The target is a DUF3455 domain-containing protein from Alphaproteobacteria. Its binding site combines a largely hydrophobic helix near the N-terminus with strands and loops that carry both nonpolar and charged side chains.

Target sequence: MKRMSLAGLLTVALVSAAASAEIPAAIAVSGETLVVRLHAEGAQVYECKADASGKLAWQFREPIATLIEGGKTVGRHYAGPHWALDDGSIVAAKAVGRASGATAQDIPLLKLEATSHAGKGRLTDVTTVLRLDTKGGNAEGACPAAGALLSAPYSADYAFYRKGN

The starting design is an 82-residue minibinder: QNEEDEKLTPEELLEKILIESDPKKAKEKVRIFVRKLKEKGLGDFDPKEFAAELLREINQEGFGNDVTDQDVLEGVEEGLAE

Co-folded model of the target and the binder:
């Protein structure tokens, strides 16, 4: 009996026309005001680990990215996920929605809800973060040995929102 | 929660699975997802390979990473048994 893999199912399920709107309905924000939209440049880091079937595969580990505004570094994006700005403010968030990236090489667009804050600055009142305009960042294929690391270059914009006025 | 998940298409439910970080909720969503696939005649897969592929997608963004391969595999196996 032939077995069907998730890769085949994901291809069918995810072959939706890419939404032409920059913010698809699945990650839409309502009742919130944009605080700032920052550009990120960096990598999605993967670790080679055995999966449930015993095969070695790339498993996502952490982002490492610089946050950029007007050509200048204004902060960092790192594990948690966290965004930390040079003004001292930090937000952590948890994904609550996603939409397909423009191509198979592009990581998905995300909607994240803030779970905690630290410091004081532009991110202090942020309630929602969107990952938009994603390019790259996916890892593909089998990996060579347990513990190997892969940095997959990516860029995206992160739009930070707060409630109300 | 479970009642809202039962109303979703397999595609919609998959999107929710991929961002779920709670092991119990992930397992339950996977169970419902797999049952829905089976109802559509798409249940002919190796449970361990399917669970491994699904977990890899779930872990892709580091969403808390409390979900384990065992949680996903149990959801797959329970969904197939329905």
């Amino acid at each position: 009996m032939k077995r069907m893999s998730l890769a085949g199912l994901l291809t069918v399920a995810l072959v939706s026309a890419a939404a032409s709107a920059e913010i698809p309905a699945a990650i839409a924000v309502s009742g919130e005001t944009l605080v700032v939209r920052l550009h990120a440049e960096g990598a999605q880091v993967y670790e080679c680990k055995a999966d449930a079937s015993g095969k070695l595969a790339w498993q996502f580990r952490e982002p490492i990215a610089t946050l950029i505004e007007g050509g200048k570094t204004v902060g960092r994006h790192y594990a948690g996920p966290h965004w930390a700005l040079d003004d001292g403010s930090i937000v952590a968030a948890k994904a609550v929605g996603r939409a397909s990236g423009a191509t198979a090489q592009d990581i998905p667009l995300l909607k994240l809800e803030a779970t905690s804050h630290a410091g004081k600055g532009r991110l202090t009142d942020v309630t929602t973060v969107l990952r938009l305009d994603t390019k790259g960042g996916n890892a593909e294929g089998a990996c060579p040995a347990a513990g190997a690391l892969l940095s997959a270059p990516y860029s995206a914009d992160y739009a930070f929102y707060r409630k109300g006025n | 929660q479970n009642e809202e998940d039962e109303k979703l298409t397999p595609e919609e439910l998959l999107e929710k699975i991929l961002i779920e970080s709670d092991p119990k909720k992930a397992k339950e969503k996977v169970r419902i997802f797999v049952r829905k696939l089976k109802e559509k005649g798409l249940g002919d897969f190796d449970p361990k390979e399917f669970a491994a592929e699904l977990l890899r997608e779930i872990n892709q963004e580091g969403f808390g990473n409390d979900v384990t391969d065992q949680d996903v595999l149990e959801g797959v196996e329970e969904g197939l048994a329905e």

All structures and binding outcomes here are computed, and none has been measured. Each variant is made from the best design so far, called the reference, and compared with it.

Binder N65 sits in a loop and has no steady contact with the target. What does N65P do?

Result: The variant ranks higher and becomes the reference. P65 makes no steady contact either, but binder N59 now meets target Q59, and binder E61 trades its links to target Q44 and R131 for a salt bridge with R98. Binder Q60 loses its hydrogen bond to target N138. Proline may stiffen the loop and reposition its neighbours.

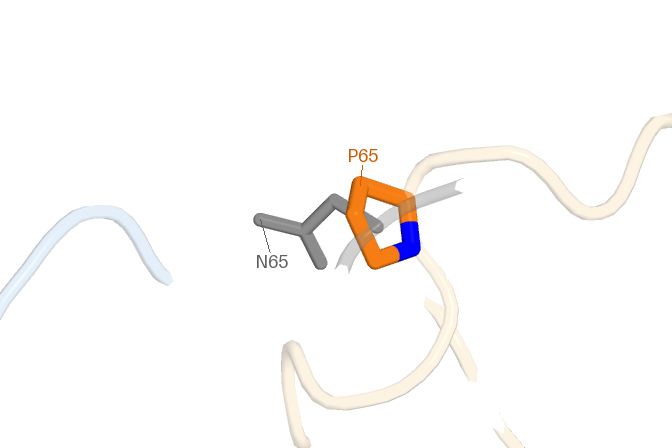
N65P, with the old side chain gray and the new one orange; target residues, blue in the close-ups, are too distant to appear here. Here and below, any dashes link polar atoms that lie close in one sampled model; only those that persist from model to model count as bonds in the text.

In binder helix 2, L14 rests against target L10, and I19 lies along target A95 through R98. How do L14A and I19M fare together?

Result: The pair scores below the reference. A14 only grazes target L10 and A13, M19 only grazes V96 and R98, and binder E15 loses its salt bridge to R98. Looser packing is a likely cause, though neither replacement can be blamed alone.

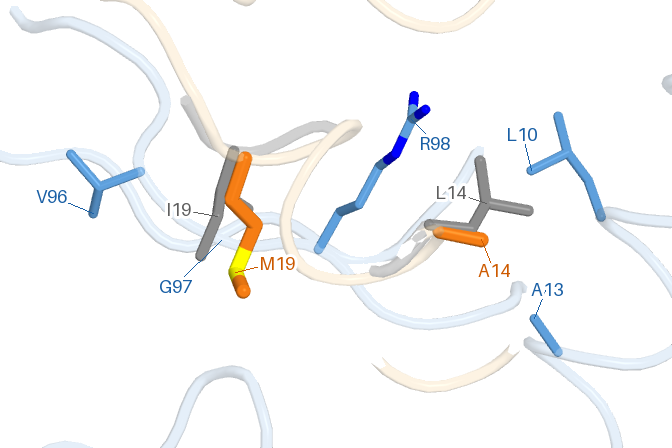
L14A and I19M near target L10, A13 and V96 to R98, with the old binder laid onto the new pose.

Binder I19 covers that same target strand, while E53 in helix 4 touches target L6 and hydrogen-bonds to its backbone. What follows from I19V with E53K?

Result: This variant ranks lower, and its placement on the target is uncertain. Valine has less reach and lysine's side chain cannot accept a hydrogen bond, so either could contribute.

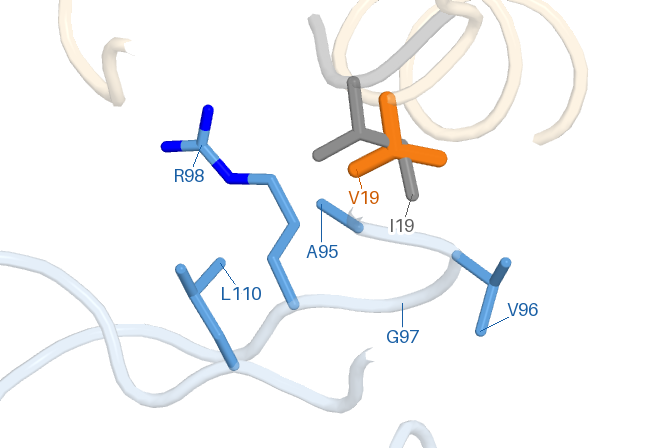
I19V with target A95 to R98 and L110.

Binder D69, in helix 5, lies against target A52. Does D69F change the ranking?

Result: The ranking is about the same, so D69 stays. F69 also touches A52, while binder E61 shifts from target R98 to F60 and R131, and binder N59 leaves target Q59. A small alanine may offer a ring little extra surface to bury.

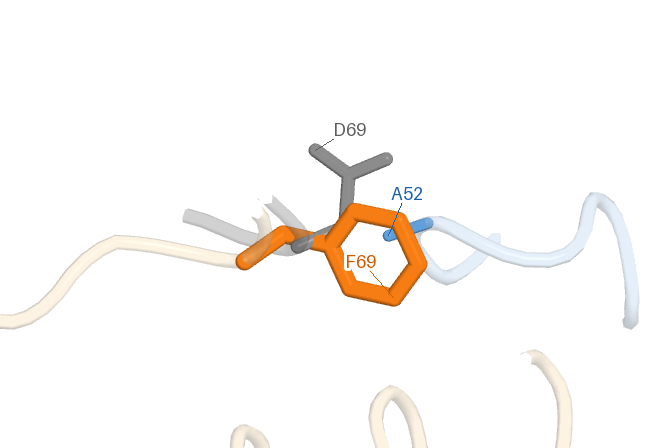
D69F beside target A52.

Binder L54, in helix 4, contacts target L6. What is the effect of L54I?

Result: Predicted binding is essentially unchanged, and the reference stands. I54 keeps the L6 contact, suggesting that either hydrophobic shape fits. New hydrogen bonds from binder N59 to target F60 and binder E61 to target R131 bring no clear gain.

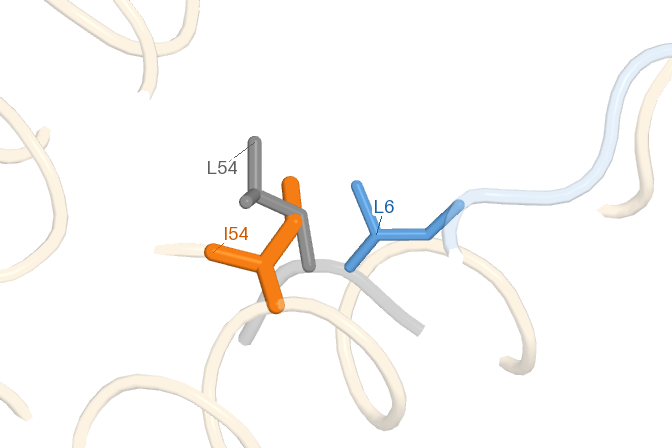
L54I beside target L6.

Binder E28 in helix 3 has no steady target partner, whereas F50 in helix 4 touches target S5, L6 and L9. What happens with E28R and F50L?

Result: The modelled interface deteriorates. R28 finds no partner, and L50 reaches only L6. Binder E61 again moves from target R98 to F60 and R131, and binder N59 leaves target Q59. Reduced coverage of the target helix may be responsible, but the charge reversal could also matter.

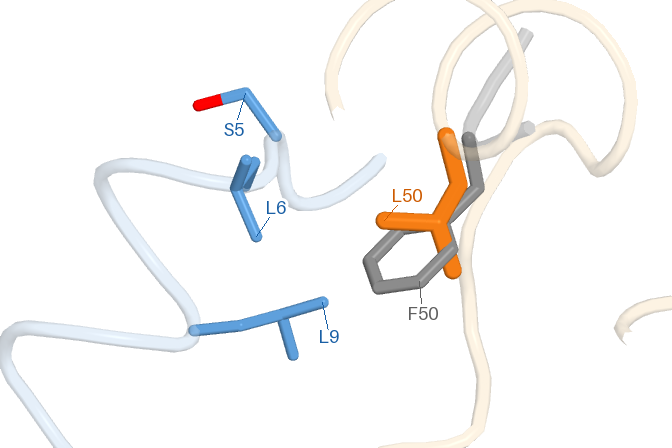
F50L with target S5, L6 and L9.

Binder E15, in helix 2, lies against target R98 and forms a salt bridge with it. How does E15W compare?

Result: It scores below the reference and yields no reliable bound arrangement. Tryptophan removes the negative charge and adds bulk, either of which could disturb the pairing with arginine.

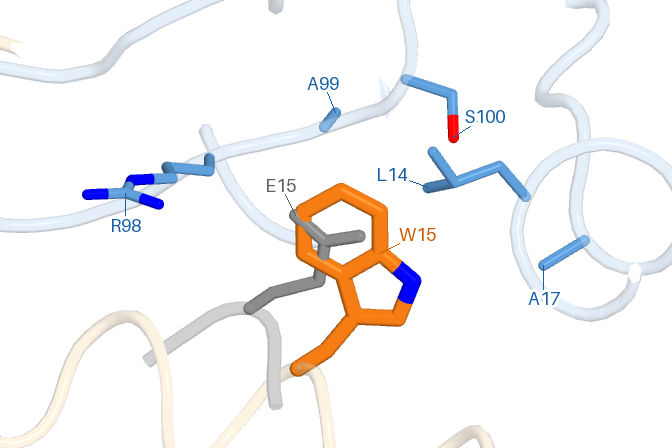
E15W with target L14, A17 and R98 to S100.

Binder E61, in helix 4, also forms a salt bridge with target R98. What does E61Q do?

Result: The replacement is predicted to strengthen binding and is carried forward. Q61 lies against R98, hydrogen-bonds to it and makes a backbone hydrogen bond to target R131. The backbone of binder G62 bonds to target Q44 and R131, and binder N59 bonds to the backbone of target F60. This wider network may more than repay the lost charge pair.

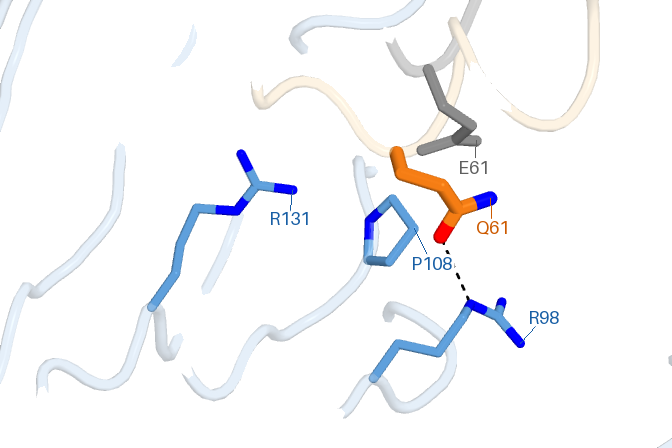
E61Q with target R98, P108 and R131.

Binder N59, in helix 4, now touches target Q59 and F60 as well as bonding to the F60 backbone. How does N59S fare?

Result: It scores above the reference and takes its place. S59 keeps the hydrogen bond but gives up the packing. Serine may make the bond with less crowding, although the contacts alone do not explain the gain.

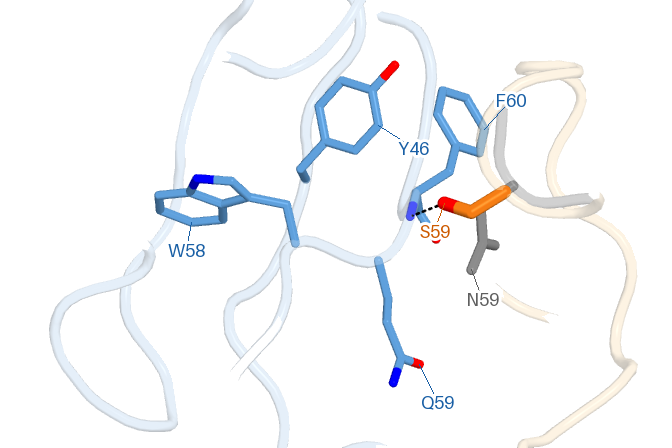
N59S with target Y46, W58, Q59 and F60.

Binder E53 touches target L6 and bonds to its backbone, and binder S59 bonds to the backbone of target F60. What comes of combining E53K and S59N?

Result: The combination is predicted to weaken binding. N59 recovers its earlier contacts, but K53 has no steady partner, and binder L54 and E57 lose target L6 and L10, respectively. Lysine probably loosens the hold on the target helix, yet asparagine already ranks below serine at binder position 59, so the cost of E53K is not isolated.

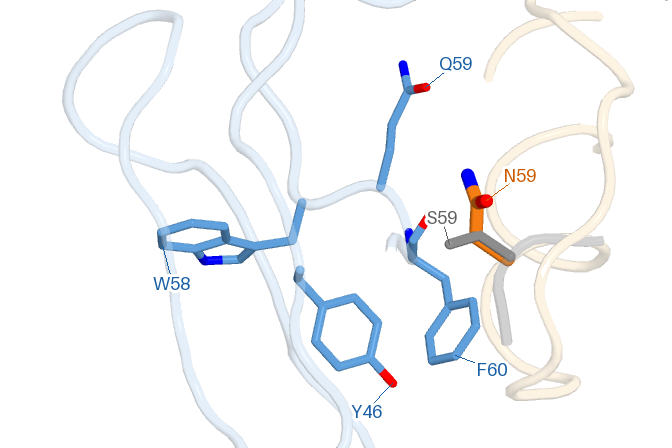
S59N with target Y46, W58, Q59 and F60.

Binder E49, in helix 4, only brushes target S53 in the reference. Where does E49F rank?

Result: It ranks far lower, with no dependable placement on the target. So light a contact does not explain the drop. E49 pairs with target K55 in the starting design, which hints that this polar neighbourhood suits a carboxylate better than a hydrophobic ring.

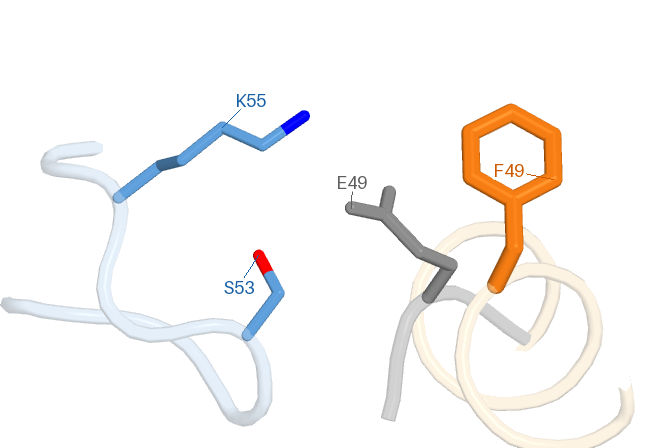
E49F near target S53 and K55, with the variant laid onto the earlier design's pose.

Binder E15 still holds its salt bridge to target R98. What is the effect of E15I?

Result: The modelled interface deteriorates sharply. I15 makes only glancing contact with target A13. Binder S59 and G62 lose their hydrogen bonds to target F60 and R131, and binder F63 shifts from target A95 toward P81 and L112. Since tryptophan and isoleucine both rank lower, the missing charge is the likeliest shared cause.

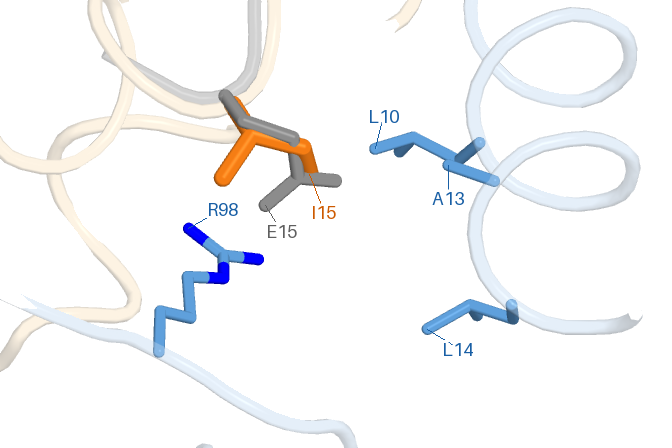
E15I with target L10, A13, L14 and R98.

Binder K48, in helix 4, leans on the target loop at A52 and S53. What does K48L do?

Result: It is predicted to impair binding. L48 touches the same residues, so the contacts leave the loss unexplained. A flexible, charged side chain may be more at home beside this loop.

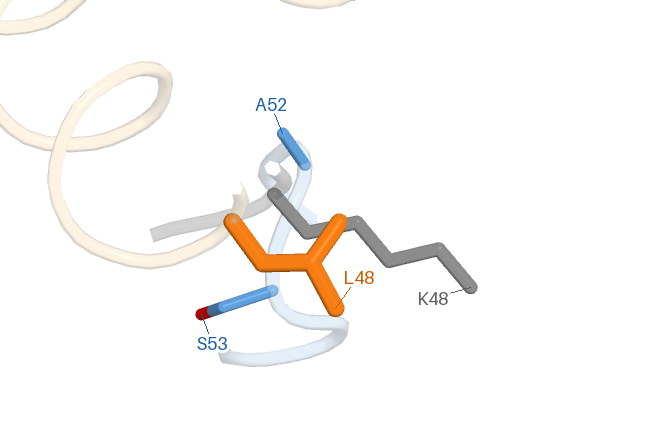
K48L with target A52 and S53.

Binder F50 contacts target L6 in the current reference. How does F50V compare?

Result: The variant ranks lower, although V50 still touches L6 and binder L14 gains a contact with target L14. A smaller side chain probably buries less of the target helix, which also fits the variant containing F50L.

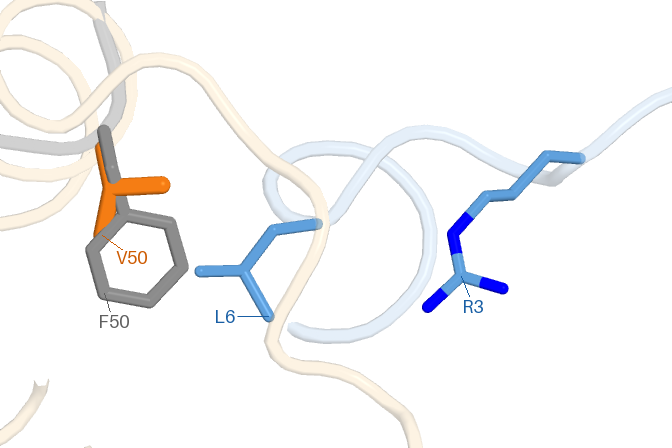
F50V with target R3 and L6.

Binder Q60 in helix 4 skims target I107, P108 and N138, while F63 in the following loop sits against target A95 and L110. What happens with Q60K and F63V?

Result: The modelled interface improves, and both replacements enter the reference. Each new residue keeps its predecessor's partners. Binder L55 now meets target Q59, and binder S59 settles against target Q59 and F60, although binder G62 loses its bonds to target Q44 and R131. The smaller valine may let helix 4 sit closer, but the credit cannot be divided.

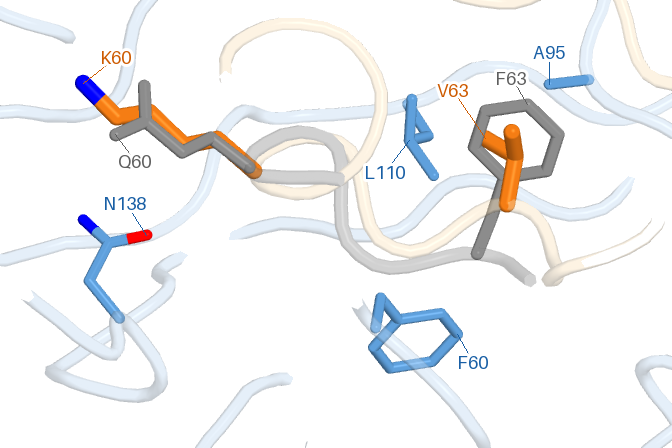
Q60K and F63V with target F60, A95, L110 and N138.

Binder V63 now contacts target A95 and L110. Where does V63I rank?

Result: It ranks about level, and V63 is retained. I63 keeps only L110. Binder K60 gains a salt bridge to target E140, while binder E11, F50 and S59 lose contact with target A13, L6 and Q59, respectively. These changes may roughly cancel.

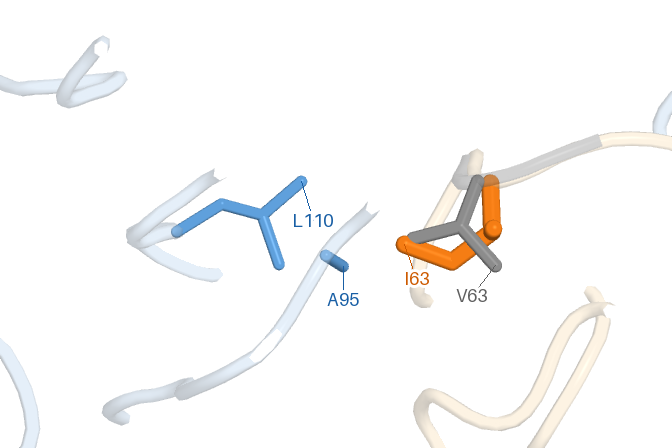
V63I with target A95 and L110.

Binder L18, in helix 2, rests against target R98. What follows from L18D?

Result: It scores far below the reference, and no trustworthy bound structure emerges. Although aspartate could attract arginine, it probably cannot replace leucine's nonpolar packing against that long side chain, and it is also less favourable in a helix.

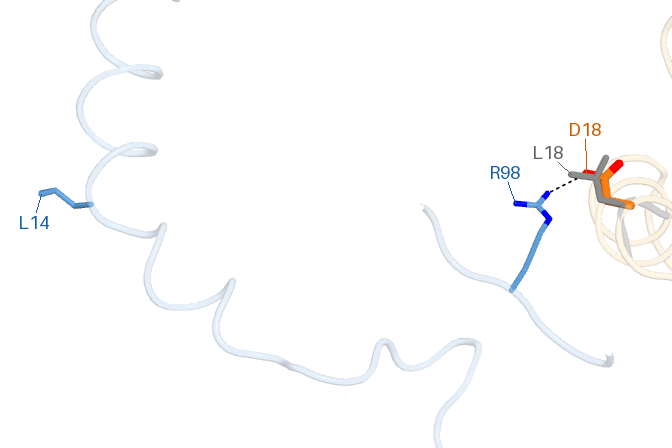
L18D with target L14 and R98.

The best design overall carries N59S, Q60K, E61Q, F63V and N65P, and it ranks far higher than the start, with a confidently predicted interface.

Final sequence: QNEEDEKLTPEELLEKILIESDPKKAKEKVRIFVRKLKEKGLGDFDPKEFAAELLREISKQGVGPDVTDQDVLEGVEEGLAE

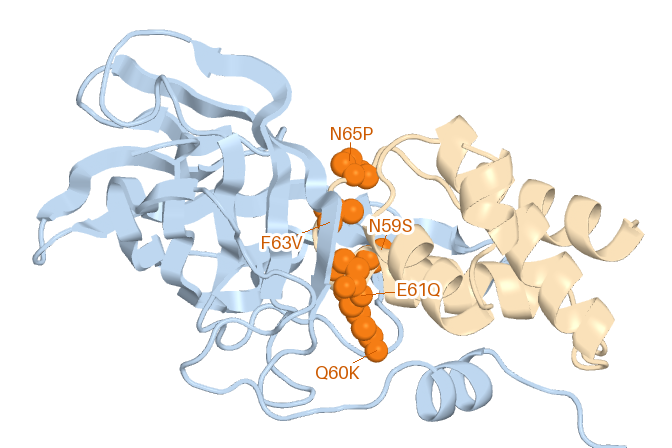
The final complex, with the target pale blue, the binder pale orange and side chains that differ from the start as orange spheres.

The predictions favor a binder that surrounds target R98 with complementary chemistry: an acid at binder position 15, a nonpolar leucine at 18 and a neutral, hydrogen-bonding glutamine at 61. Binder I19 covers the strand leading up to that arginine. Against the target's hydrophobic helix, they favor a large aromatic at binder position 50, leucine at 14, leucine or isoleucine at 54, and glutamate at 53 to accept a backbone hydrogen bond. The evidence for positions 14, 19 and 53 comes only from paired replacements.

Near target Q59 and F60, the preferred residue is a small hydrogen-bonding serine at binder position 59. In the binder loop beyond it, the predictions favor proline at 65 and valine or isoleucine at 63, both of the latter tested only alongside K60. They argue against hydrophobic replacements of binder E15, K48 or E49, aspartate in place of L18, and shrinking F50.